# Side-chain changes in a minibinder against a response regulator

Target, a response regulator transcription factor from Oxalobacteraceae: MKKIRVLITDDHELFRRALRYLLEADPAIDVIGEASSGQEACDMAKERLAQVVCVDWRMAKMDGIETIQRLITVMPQIKIIALSAGFEHGTEAKMLAAGADIYINKEDVSGKLLPAIHAFFPRRKLVDGVAPHSGVADI

Starting minibinder, 66 residues: DEEEEDEEEILRRARARKRQLEELLAEVEKEEEEDEEEDEEEVQQRRFVISILRYLLRKLEEALQQ

Backbone model:
Amino acid sequence: MKKIRVLITDDHELFRRALRYLLEADPAIDVIGEASSGQEACDMAKERLAQVVCVDWRMAKMDGIETIQRLITVMPQIKIIALSAGFEHGTEAKMLAAGADIYINKEDVSGKLLPAIHAFFPRRKLVDGVAPHSGVADI
Amino acid sequence: DEEEEDEEEILRRARARKRQLEELLAEVEKEEEEDEEEDEEEVQQRRFVISILRYLLRKLEEALQQ
Repeated sequence: MKKIRVLITDDHELFRRALRYLLEADPAIDVIGEASSGQEACDMAKERLAQVVCVDWRMAKMDGIETIQRLITVMPQIKIIALSAGFEHGTEAKMLAAGADIYINKEDVSGKLLPAIHAFFPRRKLVDGVAPHSGVADI
Repeated sequence: DEEEEDEEEILRRARARKRQLEELLAEVEKEEEEDEEEDEEEVQQRRFVISILRYLLRKLEEALQQ
């Protein structure tokens, strides 16, 4: 029932469309918006209560590092997945230092993106009953 | 109570999604074949798009084979 609210931030239109299709293939995910600039991303994340933002490193108007830092300022609990197209010197380290929770190369998003999102919210359900087991621990 | 009706609805949505993805993939692949003057960054972005779309189509085909 409760879906993970994800915002896409990337200024490449075709990539954003493809990324949206990938995320929407997962019924646990709700893509709440698409932003093509860092300012738009910050506005949408706050307005729509984003839980995860995918942020592209090389947005033309505001770079990804600045976007990450501003997102954390306005929503300190937000989860940030940084995306990059290539092997630029120190890009991963810079994005993680700016506050991204994880870095994913765009060539790997098909296999890594959905698992990374779910890893932020591992307690969707207490089926194993760690908490319910406390009452019957000696059984 | 909802399994059989949901299955038909799920299949209908999957086929519609497959058509959407096929159309987008065809558009992107046509641009890749026709653009000889693109810079390296744009070529790379288009390849990421194609990779995602082909992955999704493979998953949809697997689901539709049930």

The site is mostly helical. Target Leu14, Phe15, Ala18, Tyr21, Leu22 and Val109 offer a largely nonpolar surface, accompanied by polar His12, Arg17, Glu24, Arg58 and Lys106. The binder's first helix lies against target Tyr21, while its second runs across the site from Arg58 to Leu22.

Every structure and every effect on binding described here comes from computation, not experiment. Each variant is built on the best design so far, called the reference, and compared with it.

## L53M

Problem: Is the L53M variant predicted to be the better binder here?

Solution: No, it is predicted to be worse. Binder Leu53, on the second helix, rests on target Ala18. Methionine keeps that contact and also reaches target Tyr21, so the contacts alone do not explain the loss. Leucine stays.

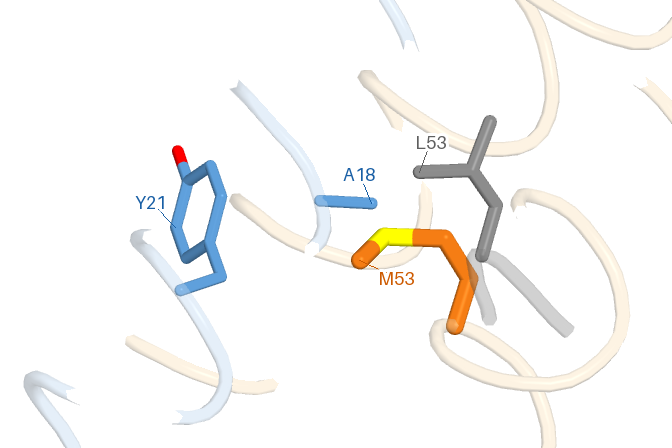
L53M beside target Ala18 and Tyr21, with the old side chain gray, the new one orange and target residues blue. The close-ups each come from a single predicted structure, whose polar contacts are dashed; the text counts only contacts that most of the models share.

## R17K

Problem: Does R17K reduce the binder's affinity for the target?

Solution: No, predicted affinity stays about as it is. On the first helix, lysine still lies against target Tyr21 but loses arginine's salt bridge to target Glu24. That bridge appears to contribute little, and the reference stands.

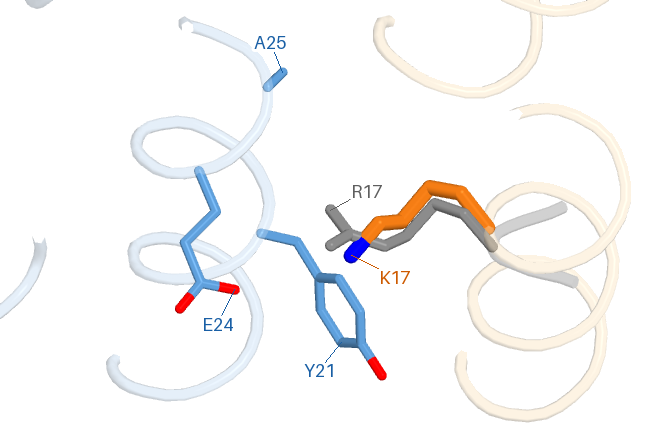
R17K with target Tyr21, Glu24 and Ala25.

## L21M/Q45N/F48R/I52W

Problem: How would you rate L21M/Q45N/F48R/I52W as a modification to binding?

Solution: Very harmful, most likely. In the reference, binder Leu21 meets target Tyr21, binder Gln45 hydrogen-bonds to target Lys106, and binder Phe48 and Ile52 share target Phe15. The variant cannot be placed reliably on the target and is dropped. A charge and a bulky ring on this nonpolar patch are plausible causes, though neither is isolated.

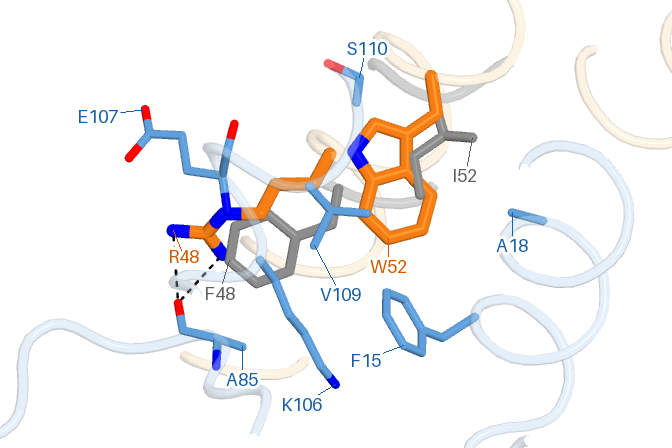
I52W and F48R with target Phe15, Ala18, Lys106 and Val109.

## R17K/E27Q/F48W/I52F

Problem: Does R17K/E27Q/F48W/I52F improve binding, or is it a liability?

Solution: It is predicted to be a serious liability and is set aside. No dependable bound structure emerges. R17K is neutral alone and binder Glu27 has no steady partner, so suspicion falls on enlarging binder positions 48 and 52, which may crowd target Phe15.

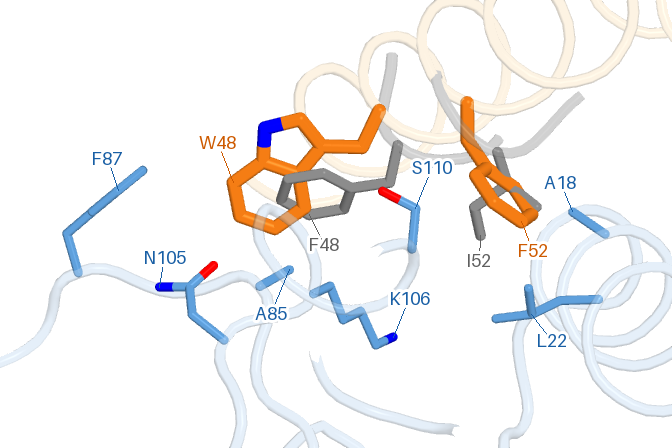
F48W and I52F with target Ala18, Leu22, Ala85 and Lys106.

## Q20Y/E41Y/Q45E/L56Y

Problem: Would you expect Q20Y/E41Y/Q45E/L56Y to loosen this binder's hold on the target?

Solution: Yes, the modelled hold loosens greatly, so the reference remains. Binder Gln20 and Leu56 originally touch target Tyr21, where larger rings may not fit. E41Y removes the charge that pairs with target Arg58, and Q45E alters the partner of target Lys106. The variant's placement is uncertain, and no single change can be blamed.

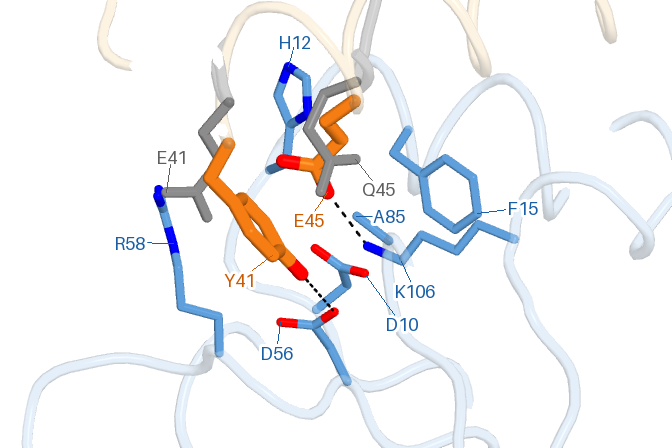
Q45E and E41Y with target His12, Asp56, Arg58 and Lys106.

## F48E

Problem: Does F48E weaken the interaction between the binder and the target?

Solution: Yes, it sharply weakens the computed interaction. Binder Phe48, on the second helix, nestles against target Phe15, Ala85, Lys106 and Glu107. With glutamate, no trustworthy binding arrangement is found. Losing the ring and partly burying a carboxylate probably cost more than the nearby lysine can repay. Phenylalanine stays.

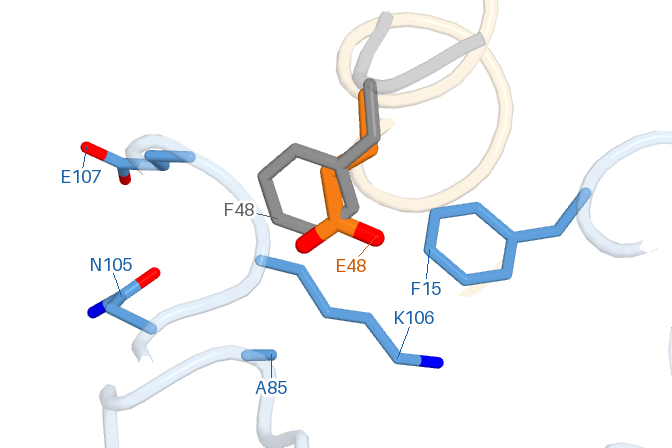
F48E with target Phe15, Ala85, Lys106 and Glu107.

## E27D

Problem: Is the E27D variant predicted to be the better binder?

Solution: No, it is predicted to be comparable. Neither acid holds a steady target contact from this first-helix position, so shortening the side chain presumably disturbs little. Binder Glu27 remains.

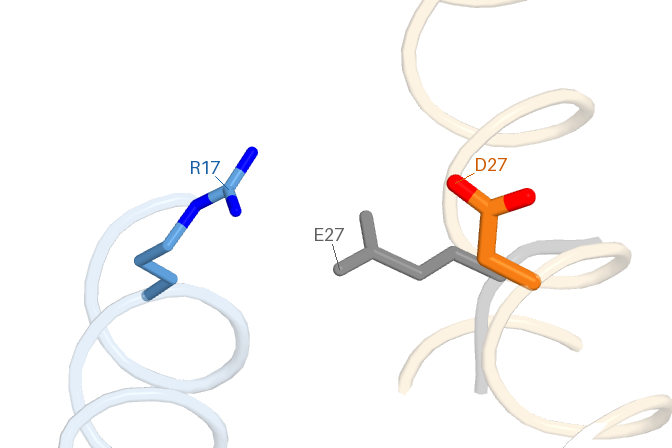
E27D with target Arg17.

## L24F

Problem: Does L24F reduce the binder's affinity for the target?

Solution: No, it raises predicted affinity, and this variant becomes the reference. Binder Leu24, on the first helix, touches target Arg17 and Tyr21. Phenylalanine keeps both and extends to target Leu14 and Ala18, so its broad ring probably helps by covering more nonpolar surface. Meanwhile, binder Glu27 gains a salt bridge to target Arg17, and the binder's own Arg17 loses its bridge to target Glu24.

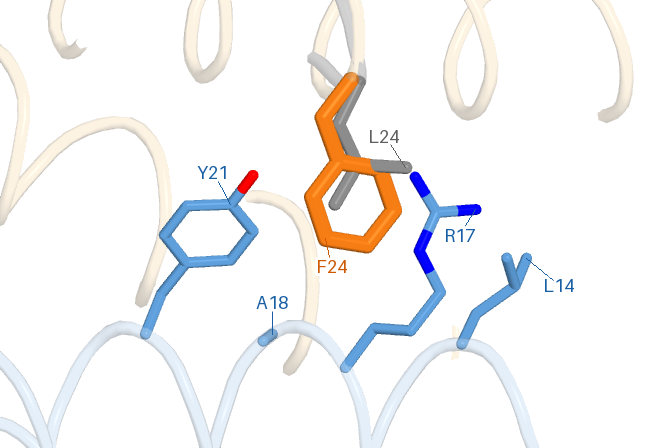
L24F with target Leu14, Arg17, Ala18 and Tyr21.

## L21I/F24Y/E31I/I52K

Problem: How would you rate the effect of L21I/F24Y/E31I/I52K on binding?

Solution: Strongly harmful, most likely, and it is not kept. The modelled complex is too uncertain to supply new contacts. Binder Ile52 normally sits on target Phe15, Ala18 and Val109, a poor environment for lysine's charge. That is a reasonable suspect, although the first-helix changes may contribute.

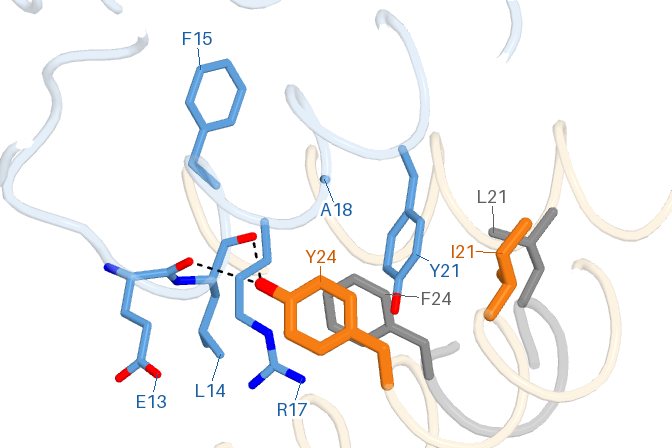
F24Y and L21I with target Leu14, Arg17, Ala18 and Tyr21.

## E42N

Problem: Does E42N improve binding, or is it a liability?

Solution: Neither; it is predicted to be neutral. Binder Glu42, early in the second helix, hydrogen-bonds to target His12, whereas the shorter asparagine only grazes it. The bond seems dispensable, but the reference is unchanged.

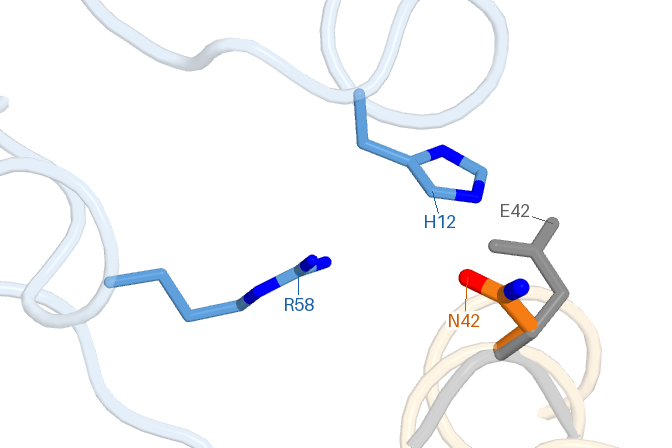
E42N with target His12 and Arg58.

## E41D

Problem: Would you expect E41D to loosen the binder's hold?

Solution: No, the expected hold is about the same. At binder position 41, on the second helix, either acid forms a salt bridge with target Arg58. The flexible arginine can probably accommodate the shorter partner. Glutamate is retained.

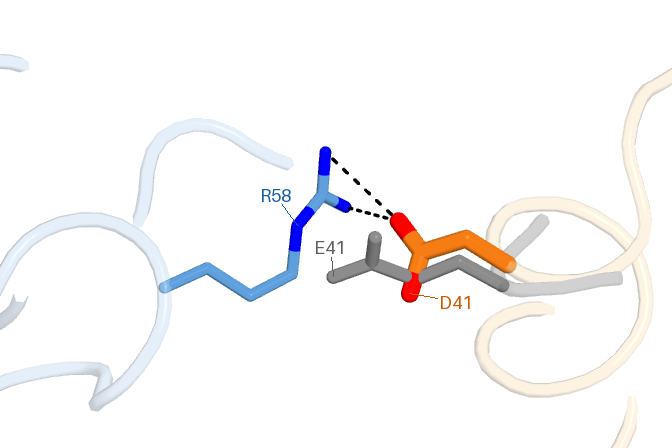
E41D with target Arg58.

## R17W

Problem: Does R17W weaken the interaction with the target?

Solution: No, the computed interaction is essentially unaffected. Binder Arg17 has no persistent contact in this reference, while tryptophan lies against target Tyr21, Glu24 and Ala25. Extra contact at this end of the site apparently earns little, and the change is not adopted.

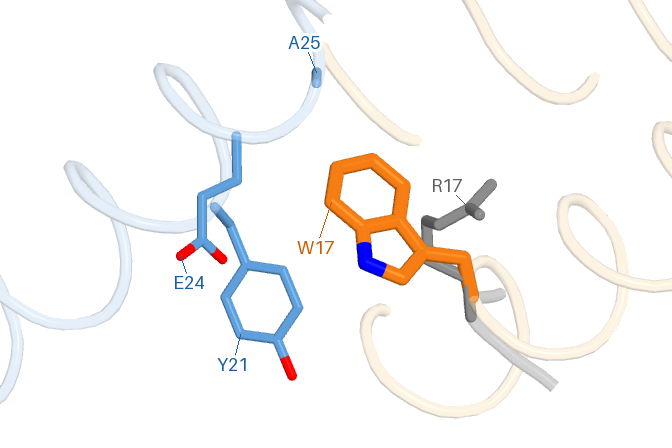
R17W with target Tyr21, Glu24 and Ala25.

## D1S/A14Y/E31I/Y55F

Problem: Is the D1S/A14Y/E31I/Y55F variant predicted to be the better binder here?

Solution: Yes, it is predicted to be better, and all four changes enter the reference. Binder positions 1 and 14 lack steady target contacts before and after, and position 31 still only brushes target Leu14. On the second helix, Phe55 meets target Leu22 and Ser110 as tyrosine does, and binder Glu42 gains packing against target His12. Less polar side chains at 31 and 55 may suit the neighboring target leucines, but the contacts do not reveal which change matters.

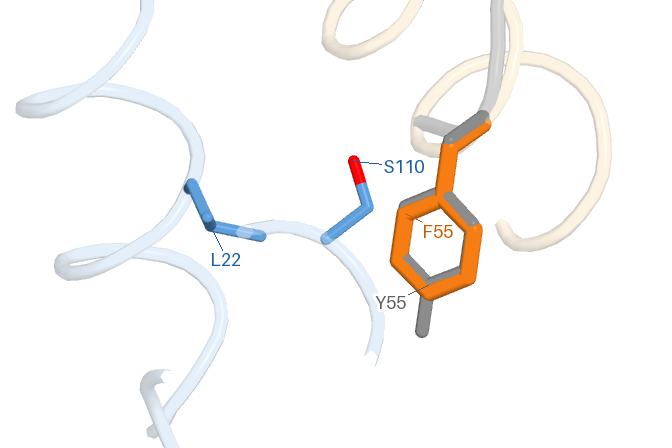
Y55F with target Leu22 and Ser110.

## F24S

Problem: Does F24S reduce the binder's affinity for the target?

Solution: Yes, it reduces predicted affinity. Serine hydrogen-bonds to target Tyr21 but gives up the ring's packing against target Leu14, Arg17, Ala18 and Tyr21. Binder Leu53 now reaches that tyrosine too, yet these gains apparently cannot replace the lost coverage. Phe24 stays.

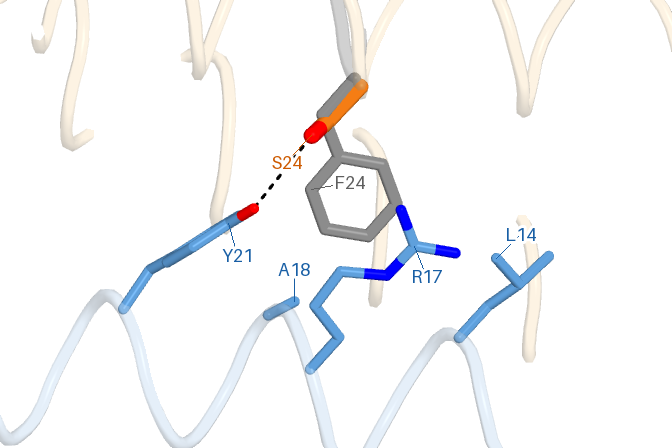
F24S with target Leu14, Arg17, Ala18 and Tyr21.

## I52F

Problem: How would you rate I52F as a modification to binding?

Solution: Very harmful, most likely. The ring keeps isoleucine's contacts with target Phe15, Ala18 and Val109 and adds Leu19, Leu22 and Ser110. Among other shifts, however, binder Phe48 loses target Phe15, and binder Glu42 no longer packs against target His12. The larger side chain may wedge its neighbors out of position, so touching more of the target need not mean fitting it better. Ile52 stays.

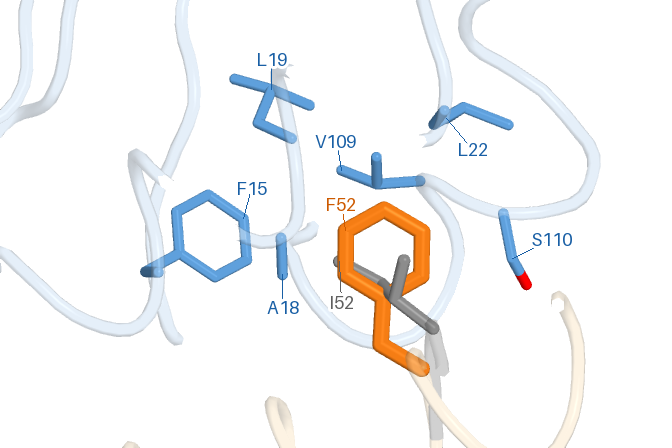
I52F with target Phe15, Ala18, Leu19, Leu22, Val109 and Ser110.

## F24S/Q45S/F48L/F55N

Problem: Does F24S/Q45S/F48L/F55N improve binding, or is it a liability?

Solution: It is a large predicted liability, and the reference holds. Binder Ser24 again trades packing for a hydrogen bond, and Ser45 lacks the bond to target Lys106. Binder Leu48 loses target Phe15 and Ala85, while binder Asn55 loses target Leu22. The decline exceeds that of F24S alone, suggesting that the other changes together add to the damage.

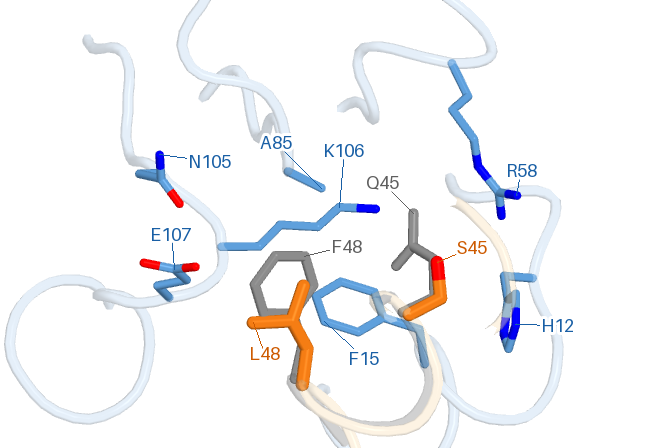
F48L and Q45S with target His12, Phe15, Ala85 and Lys106.

## What the target wants

The best design carries D1S/A14Y/L24F/E31I/Y55F. It has a confidently modelled interface and is predicted to bind far better than the starting design.

Final sequence: SEEEEDEEEILRRYRARKRQLEEFLAEVEKIEEEDEEEDEEEVQQRRFVISILRFLLRKLEEALQQ

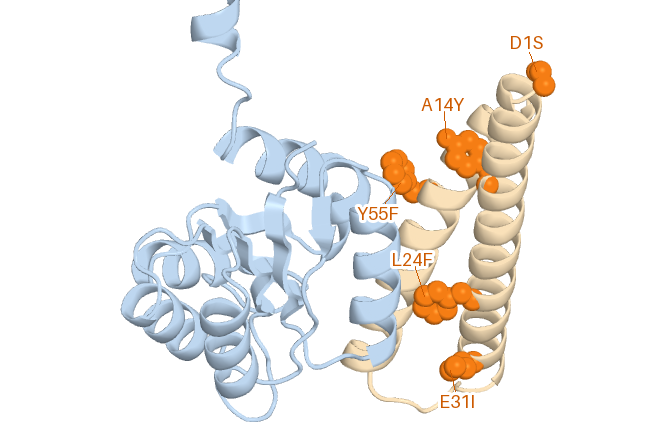
The whole final complex, with the target pale blue, the binder pale orange and side chains that differ from the start as orange spheres.

The predictions favor a well-fitted nonpolar center built on binder positions 24, 48 and 52. Phenylalanine at 24 spans target Leu14 to Tyr21, phenylalanine at 48 covers target Phe15 and Ala85, and the more compact isoleucine at 52 fits against target Phe15, Ala18 and Val109. Leucine is preferred to methionine at binder position 53. Binder Leu21, Val49, Phe55 and Leu56 complete the nonpolar face, and Gln45 bonds to target Lys106, though none of these is tested alone.

The edges appear more forgiving, since the single changes at binder positions 17, 27, 41 and 42 hardly move predicted binding. At the center, the predictions argue against serine at 24, an acid at 48, and an aromatic ring, or probably a charge, at 52.